Engineer: The target is a short-chain dehydrogenase from Exiguobacterium.

Target sequence: MPYTHEFGMLDSTNRQSSYDTYTPEHFDCVSVDGEWVDEFIEELNEMRTYFHSYDRPGFGLDECGITLIPYESLALFYQVVKAMMYTHESEQLNRLISKITQAQVDKKDMIHFGL

Starting binder sequence: MSESAEEKVERLLRRVERLLEEKEYKRLMIIAAAFIRDMLEAGELTPEEVRELAEEIARKMREHGLPDLAARFLKIVERALRKWERHR

Computed backbone of the complex, before any changes:
Amino acid sequence: MPYTHEFGMLDSTNRQSSYDTYTPEHFDCVSVDGEWVDEFIEELNEMRTYFHSYDRPGFGLDECGITLIPYESLALFYQVVKAMMYTHESEQLNRLISKITQAQVDKKDMIHFGL
Amino acid sequence: MSESAEEKVERLLRRVERLLEEKEYKRLMIIAAAFIRDMLEAGELTPEEVRELAEEIARKMREHGLPDLAARFLKIVERALRKWERHR
Repeated sequence: MPYTHEFGMLDSTNRQSSYDTYTPEHFDCVSVDGEWVDEFIEELNEMRTYFHSYDRPGFGLDECGITLIPYESLALFYQVVKAMMYTHESEQLNRLISKITQAQVDKKDMIHFGL
Repeated sequence: MSESAEEKVERLLRRVERLLEEKEYKRLMIIAAAFIRDMLEAGELTPEEVRELAEEIARKMREHGLPDLAARFLKIVERALRKWERHR
């Protein structure tokens, strides 16, 4: 069963109290195959994140849920993905890097959808 | 009388079987992974008990003809255990 992760941008002016529904189309997401995410996901285990709401702090990505990635964590996210790109060529990773960069420039949090 | 960890595991396994029969595979993965995370964080299951439960769930997946799903589930659980160990 193939699977993908979705990575999008949060609008700072329309923040929800909780993110519980699988709606990647609402957040301008890029899709990354699960096999790519499997390669870098543990390198993100020190990245501060939130699971489903800003009231639930945690670390790294929720593989089977929704992760909110605060703006302050995007530098680490960028570094981990960029490091992987030195040894791999992937259009999906190129799109992910571009999305992270866009969020950094716009000073926006990101949202991640796992399974 | 509060529900024991063993009773919670038994109830989860019945849910897993129903979800497999209904072919609700994405929902199964979400529910099983969340259960394992919650029980581990609450200290109601040890890492070894989590591995045993995950192997039983993976075995049920294989019995339903889903060896790739089973392998993926076990990888997710092992990563969850490593993250828990890092932040315990």

Analyst: Every structure and binding effect discussed here is computed, not measured.

Engineer: Does R18E sacrifice predicted binding strength?

Analyst: No, predicted strength is preserved. The position is on the binder's first helix, where neither arginine nor glutamate makes steady contact with the target. The starting design remains the template, our best so far.

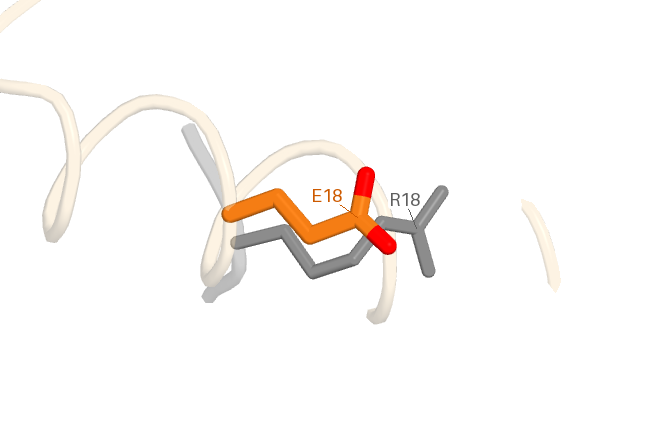
R18E, with no target residue near enough to draw; close-ups show the old side chain in gray, the new in orange and target residues in blue. The close-ups each come from a single predicted structure, whose polar contacts are dashed; the text counts only contacts that most of the models share.

Engineer: Tell me if R79E compromises modelled binding.

Analyst: Yes, severely. R79, on the binder's fourth helix, forms salt bridges with target D38 and E63 and lies against I41 and E42. Glutamate probably turns that attraction into repulsion, and no reliable bound structure emerges.

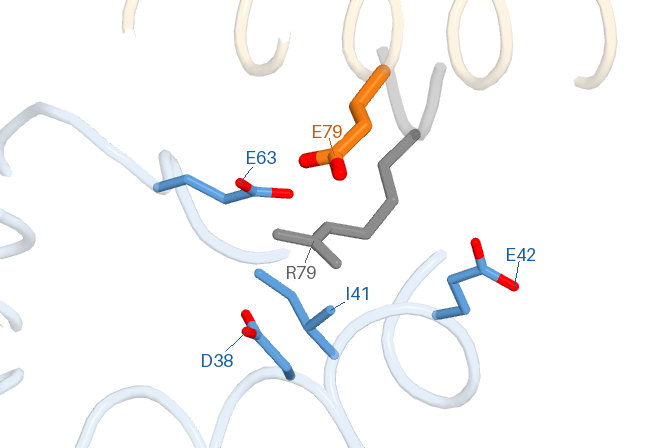
R79E with target D38, I41, E42 and E63.

Engineer: Will the target be bound less tightly after K26E?

Analyst: No, about equally tightly in the prediction. K26, on the binder's second helix, rests against target L115, while glutamate only grazes M1 and L115. That contact seems to matter little, and the template stays.

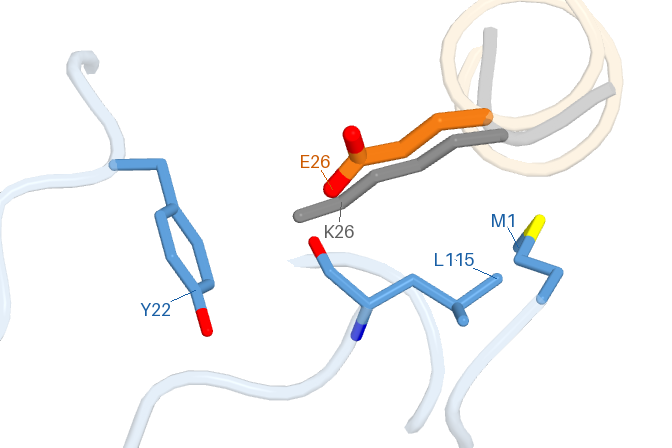
K26E with target M1, Y22 and L115.

Engineer: If we introduce E63A, should we expect the binder to improve?

Analyst: No, expect no meaningful change. This is the binder's own E63, on its third helix. It has no lasting contact with the target, and neither does alanine.

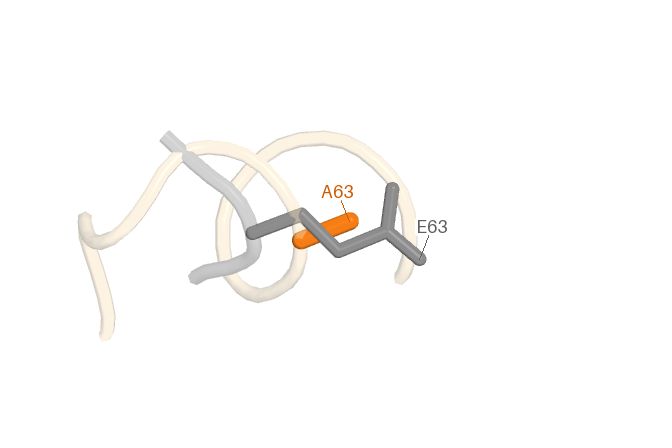
Binder edit E63A, with no target residue close enough to show.

Engineer: Give me a call on K83V: keep, cut, or indifferent?

Analyst: Keep; predicted binding improves. K83, on the fourth helix, touches target N45 and hydrogen-bonds to the backbone of F59 and L61. Valine gives up those bonds but sits against N45 and the F59 ring, which may suit a compact nonpolar group better.

Elsewhere, binder R37 gains contact with target F51 and is no longer close to the like-charged target R56, which now forms a salt bridge with binder E41. These shifts may also help. K83V joins the template.

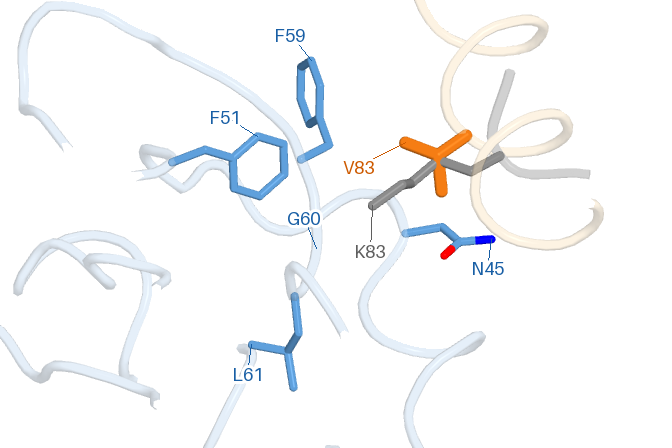
K83V with target N45, F51, F59, G60 and L61.

Engineer: Does R37K sacrifice strength in the prediction?

Analyst: Yes, a great deal. R37, on the second helix, lies against target F51 and forms a salt bridge with D62. Lysine keeps both, and binder R72 gains contact with target L115, so the contacts don't explain the loss. Arginine's flat, broad tip may fit in a way lysine's cannot.

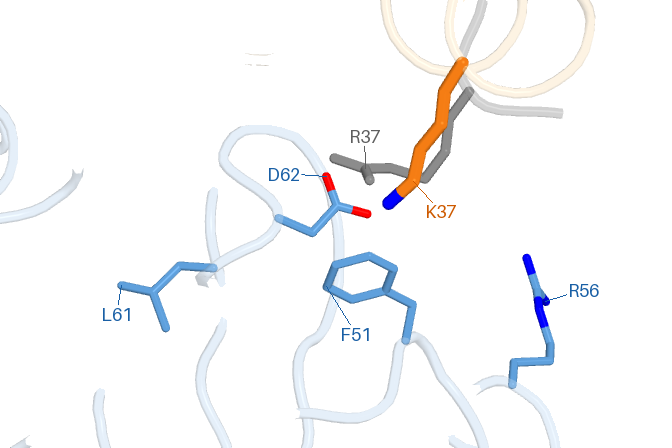
R37K with target F51, R56, L61 and D62.

Engineer: Tell me if R82F compromises binding.

Analyst: Yes, predicted binding is badly compromised. R82, on the fourth helix, forms a salt bridge with target E42. Phenylalanine offers that acid a bulky, uncharged ring, probably a poor exchange, and the complex can no longer be modelled with confidence.

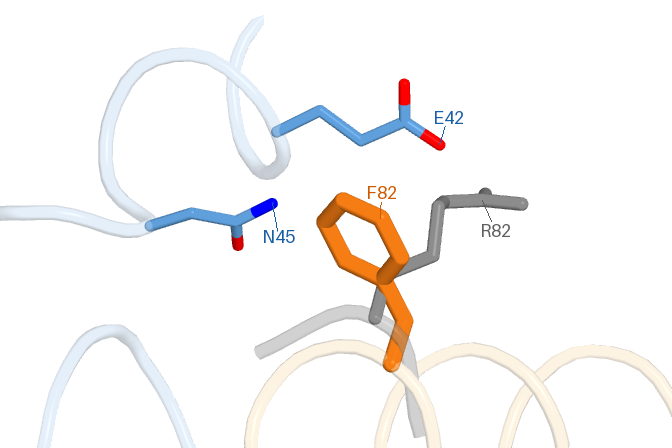
R82F with target E42 and N45.

Engineer: Will the target be held less tightly after A34Q?

Analyst: No, the computed hold is about the same. A34, on the second helix, has no steady partner. Glutamine reaches the backbone of target C64 and makes a hydrogen bond, but that may only replace bonds to water. The template keeps alanine.

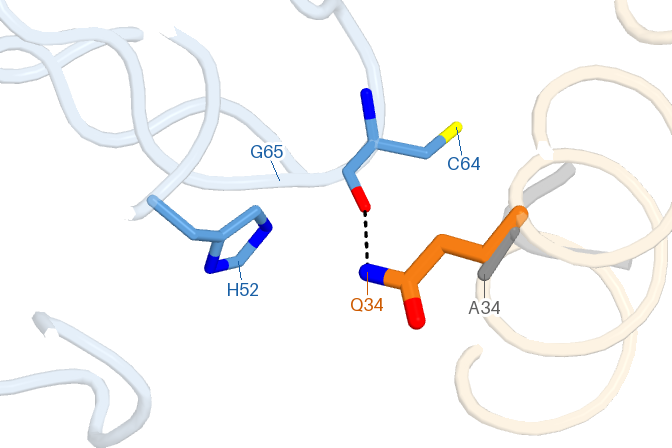
A34Q with target H52, C64 and G65.

Engineer: With E41D, should we expect the binder to improve?

Analyst: No, expect a steep decline. Binder E41, on the second helix, forms a salt bridge with target R56. Aspartate has the same charge but is one carbon shorter, and apparently cannot reach. Binder R79 also loses its bridge to target D38, while binder M29 gains contact with target C64.

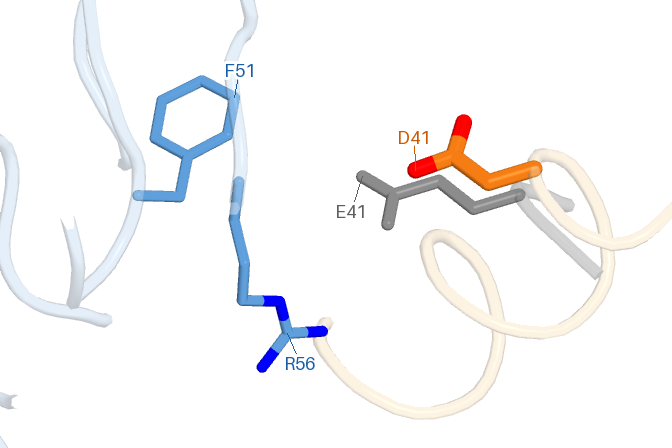
E41D with target F51 and R56.

Engineer: And your call on E41W: keep, cut, or indifferent?

Analyst: Cut; predicted binding is much worse. Tryptophan loses the bridge to target R56 and finds no stable contact, despite the aromatic residues nearby. Binder R37 also ends up near R56 again. Taken with aspartate, this suggests the position needs both negative charge and reach.

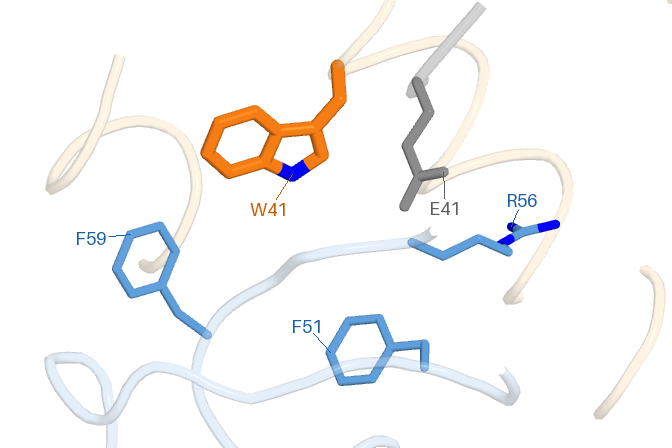
E41W with target F51, R56 and F59.

Engineer: Does R37V sacrifice binding strength?

Analyst: Yes, the predicted loss is large. Valine is short and uncharged, so it cannot reproduce arginine's bridge to target D62 and probably covers less of F51. The binder has no dependable placement on the target.

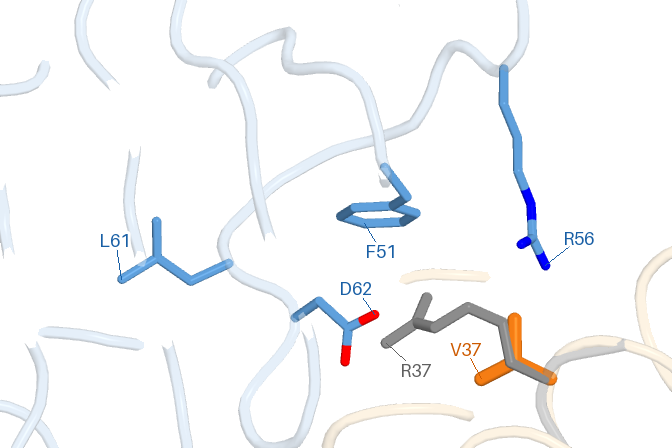
R37V laid onto the earlier design's pose, with target F51, R56, L61 and D62.

Engineer: Tell me if R79K compromises binding.

Analyst: Yes, heavily, according to the prediction. Lysine keeps the positive charge, yet yields no trustworthy complex. Arginine can spread hydrogen bonds between target D38 and E63 while lying along I41 and E42. Since glutamate and lysine both fare poorly, that geometry probably matters as well as charge.

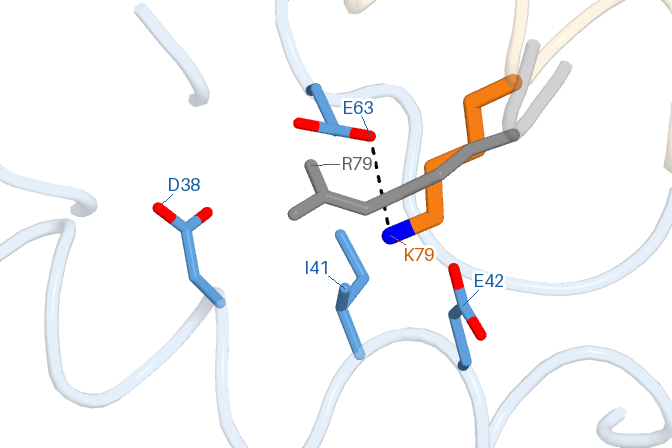
R79K with target D38, I41, E42 and E63.

Engineer: Will the target be bound less tightly after R37L?

Analyst: Yes, far less tightly in the model. Leucine could in principle cover target F51, but it offers D62 no partner, and the bound arrangement becomes uncertain. Nonpolar bulk alone seems insufficient here.

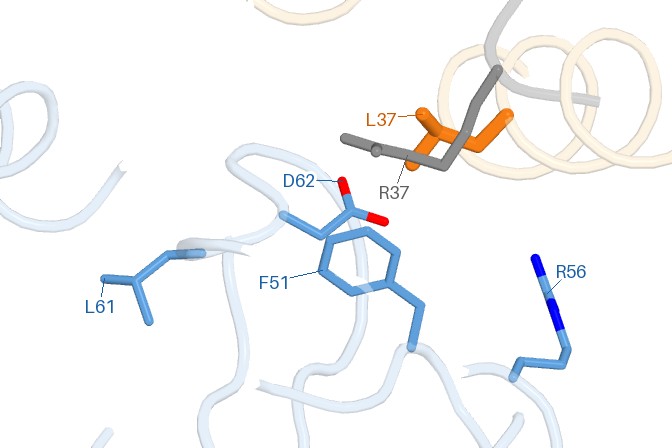
R37L with target F51, R56, L61 and D62.

Engineer: If we introduce R37E, should we expect an improvement?

Analyst: No, expect a sharp decline. An acid might complement target R56, but it would also face D62, arginine's salt-bridge partner, and probably repel it. No convincing bound structure is found.

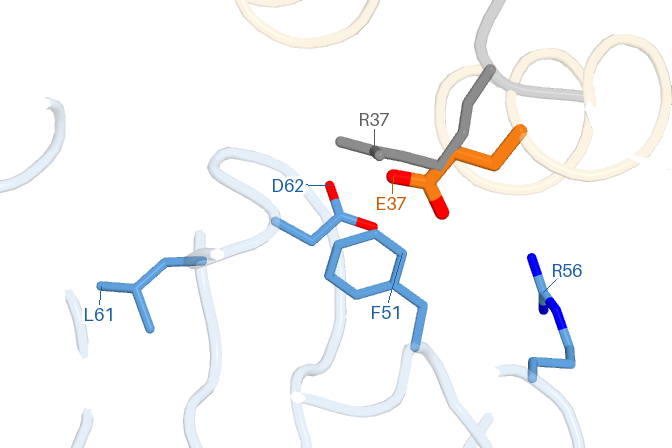
R37E with target F51, R56, L61 and D62.

Engineer: Give me a call on A33R: keep, cut, or indifferent?

Analyst: Keep; modelled binding improves. A33, on the second helix, touches target C64. Arginine retains that contact and adds a salt bridge to D62, which binder R37, a helical turn away, also engages. The new bridge plausibly explains the gain, even though R37 is again near the positive target R56. The template now carries A33R/K83V.

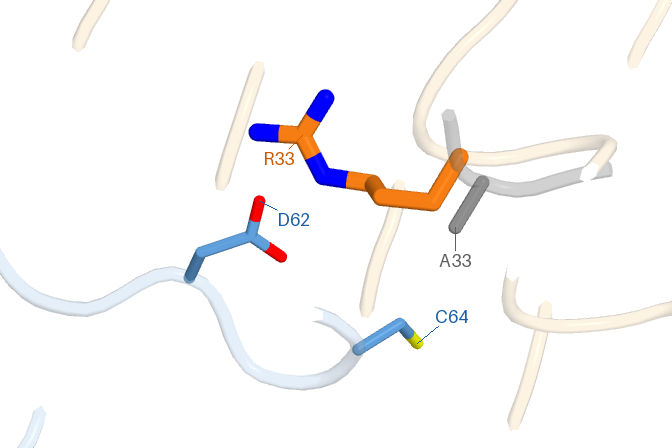
A33R with target D62 and C64.

Engineer: Does R37N sacrifice strength on this template?

Analyst: Yes, predicted strength falls sharply. Asparagine removes the like-charge pairing with target R56, but it loses the D62 bridge and only brushes F51. Binder E41 loses its bridge to R56 too. Binder R79 gives up target D38, gaining hydrogen bonds to N45 and the L61 backbone and closer contact with E63. R33 apparently cannot stand in for R37.

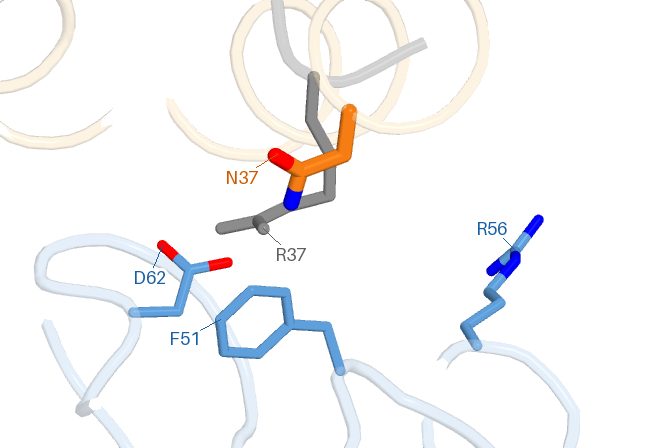
R37N with target F51, R56 and D62.

Engineer: Tell me if M29N compromises binding.

Analyst: Yes, predicted binding suffers greatly. M29, on the second helix, nestles against target C64. Asparagine is shorter and polar, and no well-defined complex results. Losing the nonpolar contact may be responsible, though asparagine's poor fit in helices could contribute.

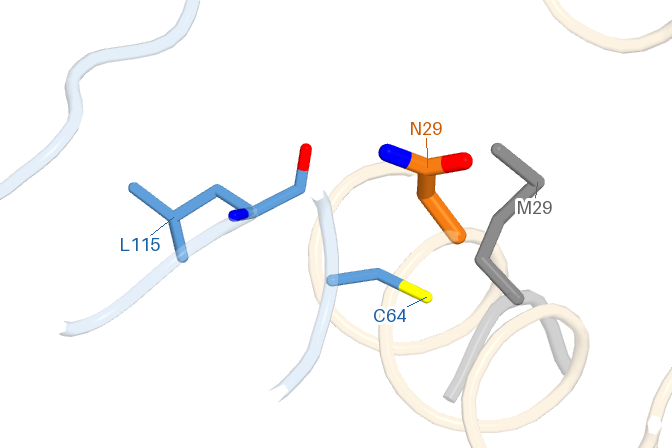
M29N with target C64 and L115.

Engineer: Which design comes out best?

Analyst: The one carrying A33R/K83V, with a confidently modelled interface and far better predicted binding than the start.

Final sequence: MSESAEEKVERLLRRVERLLEEKEYKRLMIIARAFIRDMLEAGELTPEEVRELAEEIARKMREHGLPDLAARFLKIVERALRVWERHR

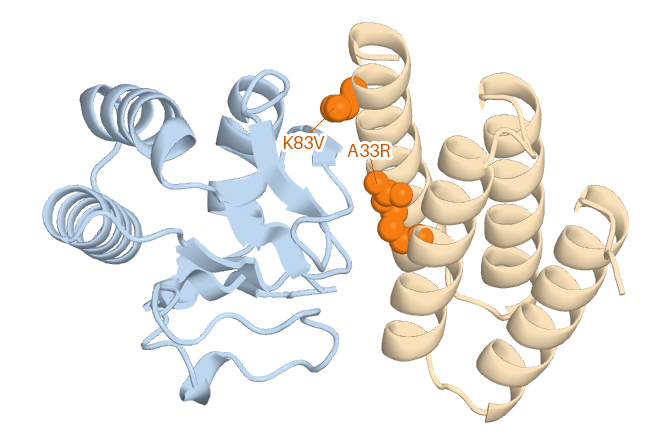
The final complex, with the target in pale blue, the binder in pale orange and the side chains that differ from the start as orange spheres.

Engineer: What does this target want from a binder?

Analyst: The predictions favor arginines facing its acidic residues, presented by the binder's second and fourth helices. R33 and R37 meet target D62, R79 meets target D38 and E63, and R82 meets E42. Target R56 calls for an acid with glutamate's reach at binder position 41. Nonpolar side chains are favored at M29, against target C64, and V83, against N45 and F59. Binder D38, R72, I76, R86 and H87 also make contacts, but their preferences are untested.

The predictions argue against replacing R37 or R79, even with lysine, and against aspartate or tryptophan at 41, phenylalanine at 82 and asparagine at 29. The edits tried at binder positions 18, 26, 34 and 63 make little computed difference. At the key charged positions, length and shape appear to count along with charge.